Designing a minibinder against a periplasmic heavy metal sensor

The target is a protein from an Armatimonadota bacterium, annotated as a periplasmic heavy metal sensor; the sequence used here may be a single domain of it. Its binding site is largely helical and combines hydrophobic side chains, several arginines and a glutamate-rich stretch near the C terminus.

Target sequence: MEDTTMRHGMGGVMHRETKMGLAMTGLGLRGMGLGLRAMFRLLPLRIIMHAEELGLSDEQVNRFRDRYSDAWKEMIQLNSHIKVNMIDLKNAVMREDMDMKTAEDKAREIGRLKGEKSVAMIHAMHDMREILTQEQFNRVRDMVTNWFKSTFEMPGMEMEEEEEEEYEDMPEGSV

Starting binder, 65 residues: DELDKAIKKLEKLIGKISNEKHKKFLKEQLRLVKFVKKNPFDKDIVKGLIRFVRRIYRYFLRREQ

Predicted structure:
Amino acid sequence: MEDTTMRHGMGGVMHRETKMGLAMTGLGLRGMGLGLRAMFRLLPLRIIMHAEELGLSDEQVNRFRDRYSDAWKEMIQLNSHIKVNMIDLKNAVMREDMDMKTAEDKAREIGRLKGEKSVAMIHAMHDMREILTQEQFNRVRDMVTNWFKSTFEMPGMEMEEEEEEEYEDMPEGSV
Amino acid sequence: DELDKAIKKLEKLIGKISNEKHKKFLKEQLRLVKFVKKNPFDKDIVKGLIRFVRRIYRYFLRREQ
């Protein structure tokens, strides 16, 4: 059956699609001034915004929105764990007799959790990519190029941001 | 609200910027923020977008100083 071509191509397509997903999140689109965090914050919103143009069904949009929302819930959990470890690290360092064992352990755990955040974003972008057909993905790739091609005219506009900016913006902006 | 403030910031920049590529970039971001305002998303997603707009605004303020 000609549909067995899909099985053979699926194996190759999944491997190639996974590489394209990573290229979108890191290597392939980084030259346009977008880091992993900026891509995670912006690209899914733009895909949903252009769902009709991309030919997404209502089910595809719902699955996309659900997966994106679940990924943000995971980010919230990881950020909370990082915050707790940051507090423990600060307290261990601030003791008159510094608790070196605790400080080292908390610093390492913070690093591990930040790595988990990156992995979670990559998995989420991969899973959202899997909702799209190859044709739909090709359209996204073309649109992303148009959306962000002009960012190279903005030197110093790095899209991957330090977490300090995330915390510095919180207090008055919520009112 | 915060989305309304973001829209005003982007519109202000668009009105002042003469570089056509920068204007195109800003108009695309304005369209995104307006879409998110009309189509509700989880508040943490919206906060992420607001932070992005603030970074854009600071970028252009630095260039005007």

All structures and effects on binding described here come from computer prediction, not from laboratory measurement.

The starting binder docks through its second and third helices and the loop between them. Binder L32, F35, V36 and F41 cover the patch formed by target L45, I48 and M49, while binder F25 and Y59 lie against target M154. This design is the first running best, and each variant makes its swaps on whichever design holds that place.

The first variant, E2Q/I45L/L49I/R51L, underperforms the running best in silico by a wide margin. No reliable binding arrangement emerges, so only the old contacts offer clues. In the third helix, binder I45 sits against target L45, Y68 and W72, binder L49 grazes target L42, and binder R51 lies near the like-charged target R41. Reshaping that packing could be costly, but no single swap can be blamed.

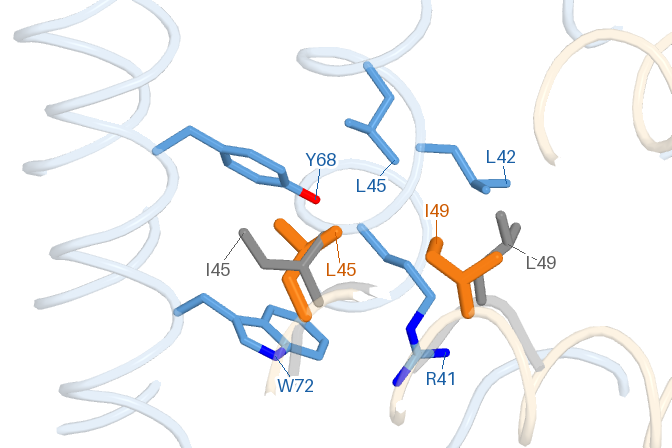
Binder swaps I45L and L49I near target L42, L45, Y68 and W72, with old side chains in gray, new ones in orange and target residues in blue. Here and below, any dashes link polar atoms that lie close in one sampled model; only those that persist from model to model count as bonds in the text.

I45L/R54E also underperforms heavily in silico, again without a dependable pose. Binder R54 has no lasting contact to lose, although reversing its charge near an acidic region could matter. The shared swap is I45L: leucine branches farther from the backbone than isoleucine and may fit less well against target Y68 and W72.

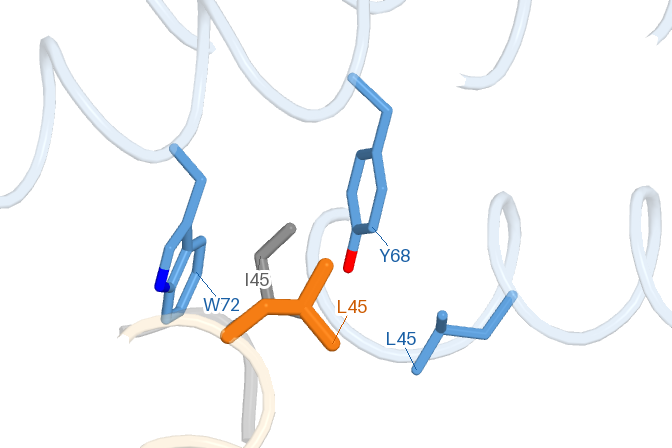
Binder swap I45L with target L45, Y68 and W72.

With H22E/D44P, the design roughly matches the running best in silico and is not kept. Binder E22 rests on target M154 as the histidine did, and binder P44 retains the packing on target W72 and I76. Position 44 is near the start of the third helix, where proline is usually tolerated.

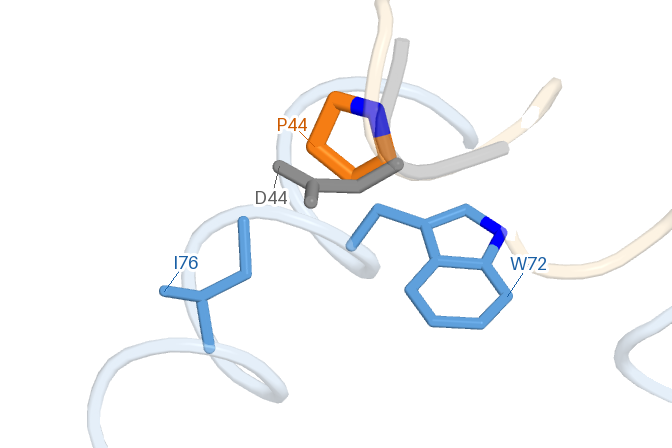
Binder swap D44P with target W72 and I76.

I45M/R55M underperforms in silico. Binder M45 still reaches target Y68 and W72 but trades target L45 for S69. Binder M55 gives up the arginine's salt bridges to target E161 and E165, lying instead along target M157, E160 and E161. Either change could be responsible.

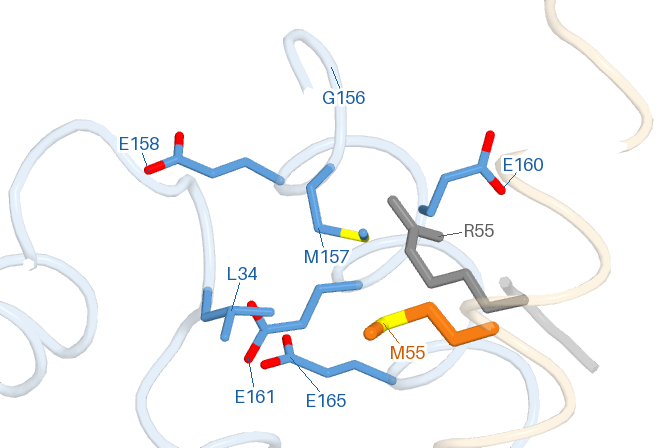
Binder swap R55M with target M157, E158, E160, E161 and E165.

E28S/R55M outperforms in silico and becomes the running best. In the second helix, binder S28 replaces a salt bridge to target R46 with a hydrogen bond and keeps the backbone bond to that residue. Binder M55 packs as in the previous variant, and binder R51 gains a salt bridge to target E164. Methionine at 55 is thus compatible with improvement, which casts suspicion on I45M in the earlier loss, though the credit here cannot be divided.

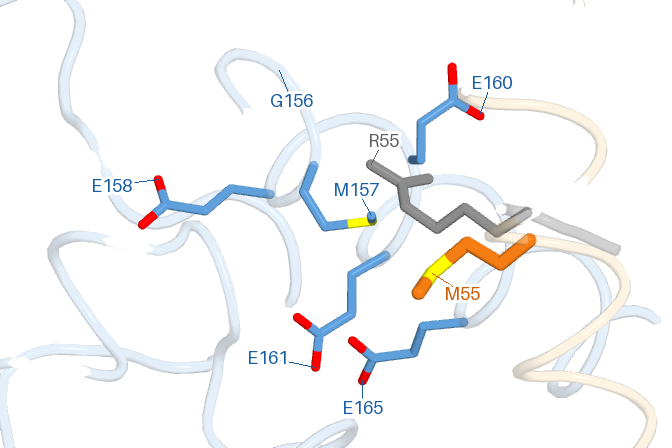
Binder swap R55M with target G156, M157, E158, E160, E161 and E165.

Next, V36L/R51Y/R62M/R63Y underperforms severely in silico, and no trustworthy complex is predicted. The swaps remove the salt bridges from binder R51 to target E164, from binder R62 to target E160 and E163, and from binder R63 to target E160. Stripping so much positive charge from opposite the acidic stretch is a plausible cause, though the larger binder L36 might also crowd target L45.

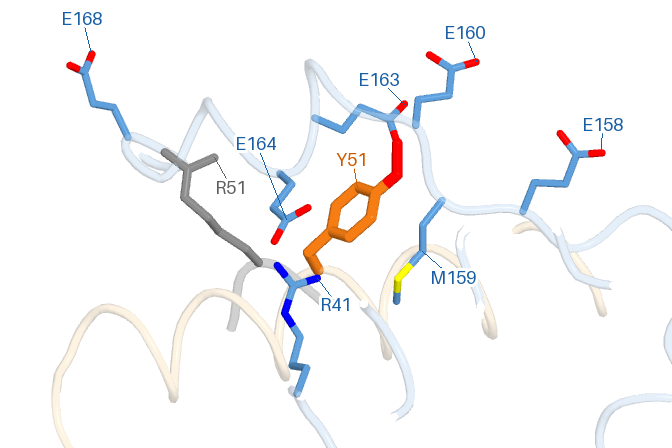
Binder swap R51Y with target R41, E160, E163, E164 and E168.

D44V/R51Y underperforms in silico too. Binder V44 touches target W72 as well as I76, while binder Y51 lies on target E165 and cannot replace the salt bridge to target E164. Binder R58 and Y59 also lose hold of target E160, suggesting a looser grip on the acidic stretch.

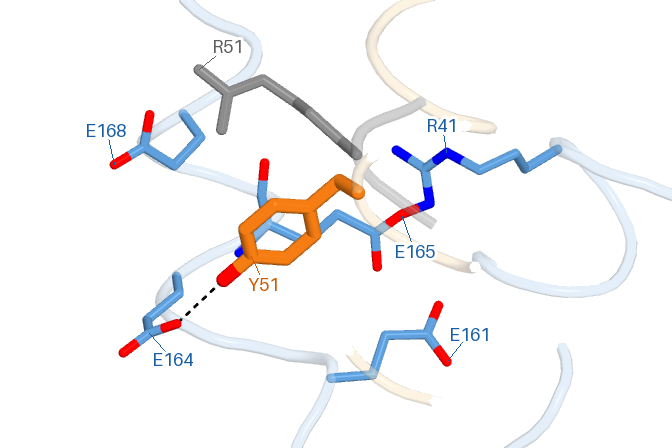
Binder swap R51Y with target R41, E161, E164, E165 and E168.

The pair E2M/F52Y outperforms the running best in silico and takes its place. Binder position 2, in the first helix, makes no lasting target contact with either side chain. Binder F52 touched target L34, A38 and L42, whereas Y52 lies on target R41 and L42. A ring with a polar hydroxyl may suit this border between charged and hydrophobic surface, although an indirect contribution from E2M remains possible.

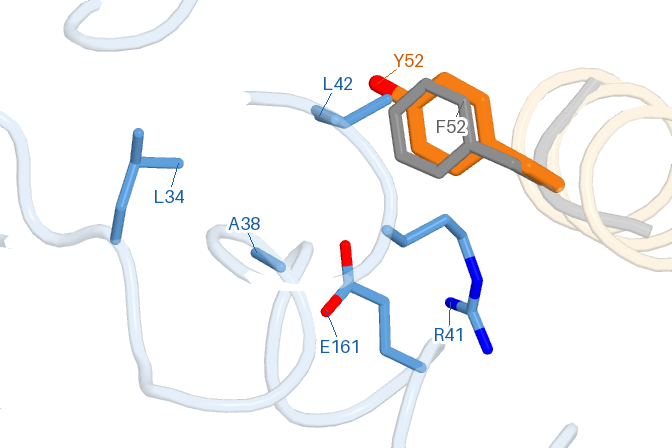
Binder swap F52Y with target L34, A38, R41 and L42.

K21E/D44E/R58K/R62L underperforms in silico, and the binder shifts on the target. Binder E21 hydrogen-bonds to target T151 where the lysine rested on target E153, and binder E44 stays on target I76. Binder K58 keeps the salt bridge to target E160 but not E164, and binder L62 loses the arginine's pairing with target E160 and E163. Again, a less positive binder may be a poorer partner for these glutamates.

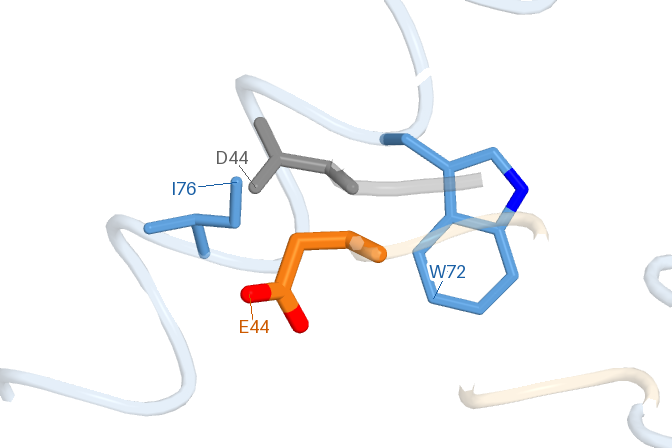
Binder swap D44E with target W72 and I76.

R31A/D44P comes out about level with the running best in silico and is set aside. Binder position 31 only brushes target M49, whether arginine or alanine, and binder P44 touches target W72 in addition to I76. Neither original side chain appears essential.

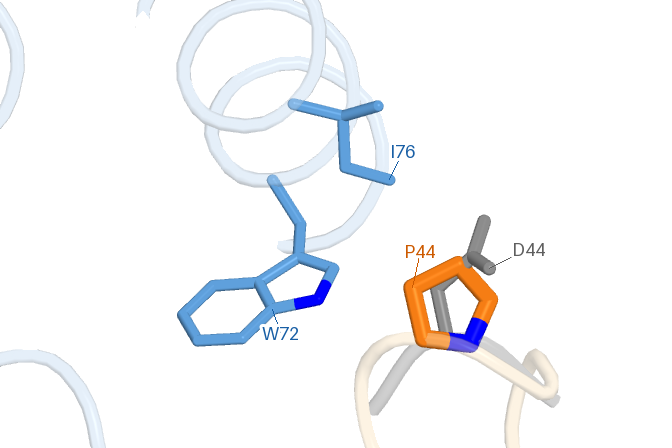
Binder swap D44P with target W72 and I76.

For H22I/R63W, the result is marked underperformance in silico. The pose moves, binder I22 loses the histidine's contact with target M154, and binder W63 finds no stable partner where the arginine skimmed target P155. Binder R58, Y59 and R62 all lose contacts with target E160. The damage extends well beyond the swapped residues, and the contacts do not reveal which swap triggers it.

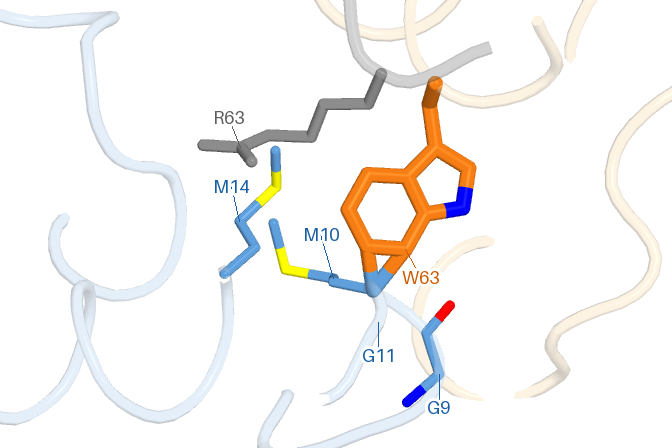
Binder swap R63W with target G9, M10, G11 and M14, the old binder laid onto the new pose.

F25I/F41Y underperforms by a large margin in silico and yields no credible pose. Binder F25, in the second helix, had spread across target S150, T151, M154 and M157, and binder F41, in the loop, had nestled against target L45, I48 and R65. Isoleucine lacks the broad ring, and tyrosine may push a hydroxyl into hydrophobic packing; either could unseat the binder.

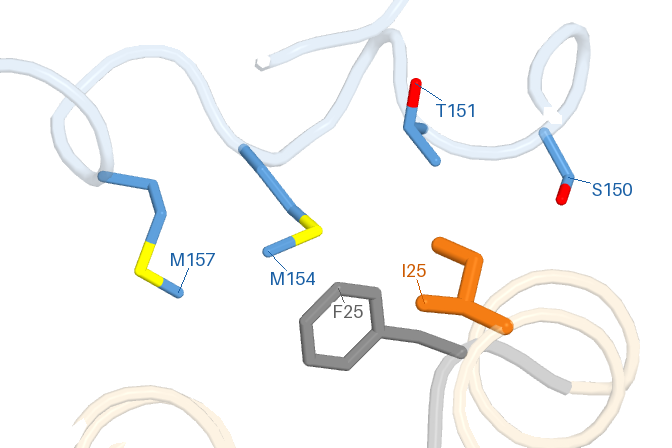
Binder swap F25I with target S150, T151, M154 and M157.

At the same positions, F25G/F41V greatly underperforms in silico. In a displaced pose, binder G25 makes only a backbone hydrogen bond to target W147, and binder V41 has no persistent contact. The backbone bonds from binder S28 to target R46 and from binder P40 to target R65 disappear. One or both rings probably help hold the binder in register.

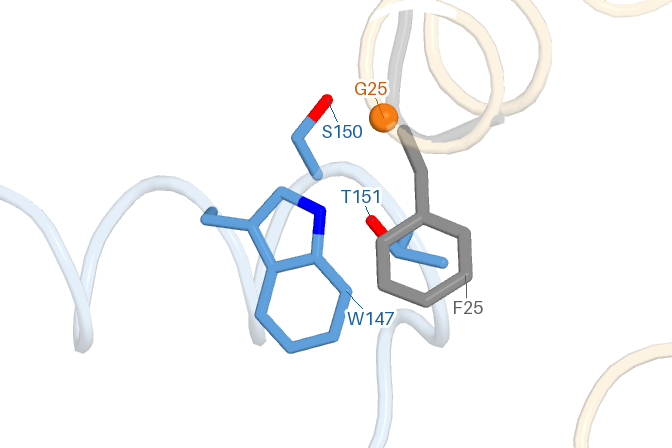
Binder swap F25G with target W147, S150 and T151, the old binder laid onto the new pose.

H22Q/R31A/D44P/G48S outperforms in silico and is carried forward as the running best. Binder Q22 stays on target M154, binder A31 still skims target M49, and binder P44 stays on target I76. In the third helix, binder G48 scarcely reached the target, but S48 hydrogen-bonds to target R41 and packs against target W72. Binder R54 also gains a salt bridge to target E164. Since R31A/D44P alone made little difference, the gain probably involves H22Q or G48S, and the new contacts point toward the serine.

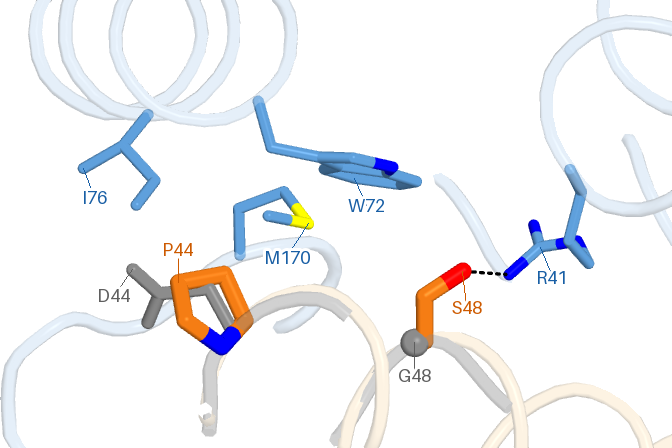
Binder swaps G48S and D44P with target R41, W72 and I76.

F25H/K43I/M55N/Y59L underperforms in silico. Binder H25 keeps only target M154 from the phenylalanine's patch, and binder N55 hardly reaches target E160. Binder L59 retains target M157 but loses the tyrosine's wider packing and its hydrogen bond to the backbone of target P155. Binder position 43 stays clear of the interface. Thinner coverage of the target's methionines is a likely explanation, and binder R51 and R54 lose their salt bridges to target E164 as well.

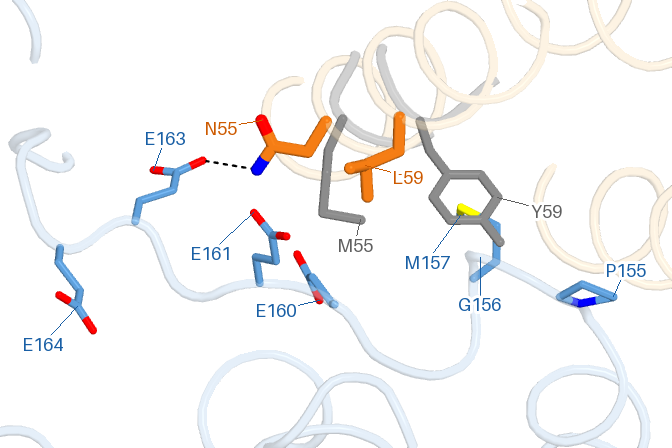
Binder swaps Y59L and M55N with target P155, M157, E160, E161 and E164.

With S28T/F41I/S48R/R62H, the design underperforms drastically in silico. Binder T28 loses the hydrogen bonding to target R46, and binder I41 keeps target L45 but trades target I48 and R65 for Y68. Binder R48 places a positive charge beside target R41, where serine had hydrogen-bonded, and binder H62 no longer pairs with target E160 or E163. Any of these could contribute.

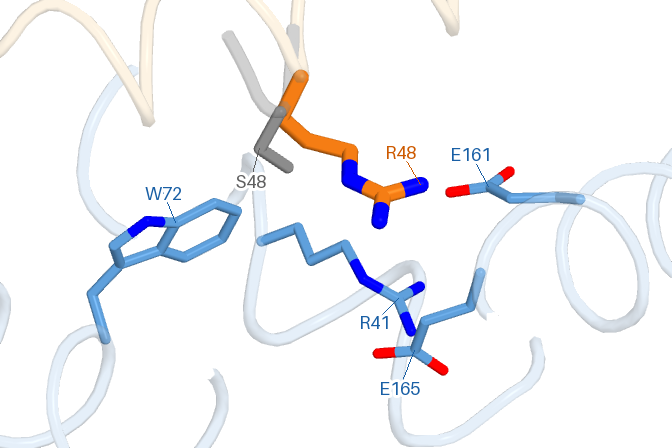
Binder swap S48R with target R41, W72, E161 and E165.

F25E/P44L underperforms in silico. Binder L44 adds contact with target W72, but binder E25 leaves the phenylalanine's patch for target K149, while binder Q22 and M55 lose target M154 and M157, respectively. A charged side chain seems a poor substitute for the ring, although the loss of the proline is not tested separately.

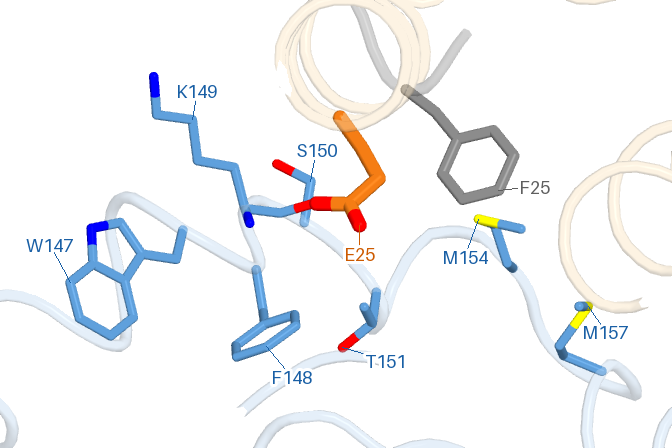
Binder swap F25E with target K149, S150, T151, M154 and M157.

The overall best design is the one reached with H22Q/R31A/D44P/G48S, which also carries E28S/R55M and E2M/F52Y. It far outperforms the starting binder in silico, and its interface is predicted with confidence.

Final binder: DMLDKAIKKLEKLIGKISNEKQKKFLKSQLALVKFVKKNPFDKPIVKSLIRYVRMIYRYFLRREQ

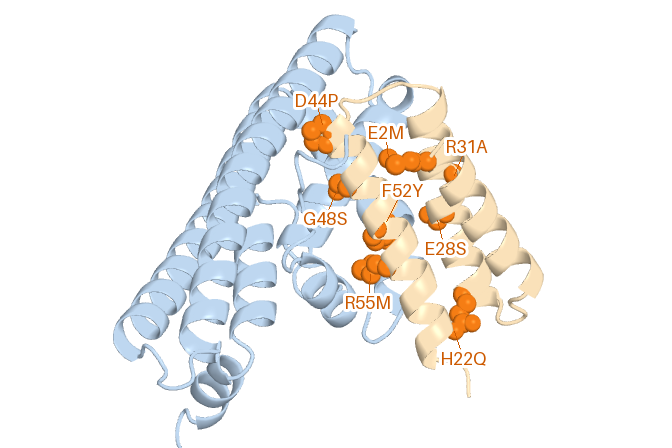
The whole final complex, with the target in pale blue, the binder in pale orange and side chains that differ from the start as orange spheres.

The predictions favor a binder that covers both of the target's hydrophobic regions. Binder L32, F35, V36 and F41 pack on the patch around target L45, I48 and M49, with binder I45 alongside on target Y68 and W72. Binder F25, M55 and Y59 cover the region of target M154 and M157. Every variant that replaces binder F25, F41 or I45 underperforms, so phenylalanine, phenylalanine and isoleucine are the favored choices there, with the caution that these swaps always come with others.

Polar positions appear to need matching to their neighbors. Near target R46 and R41, the predictions favor small hydrogen-bonding serines at binder 28 and 48, and tyrosine at binder 52. Opposite target E160, E163 and E164, they favor arginines at binder 51, 54, 58, 62 and 63. Binder 31 accepts alanine and binder 44 accepts proline. The changes they weigh against are shrinking or charging the aromatic anchors, reshaping binder I45, placing a bulky positive residue at binder 48 beside target R41, and removing the arginines that pair with the acidic stretch.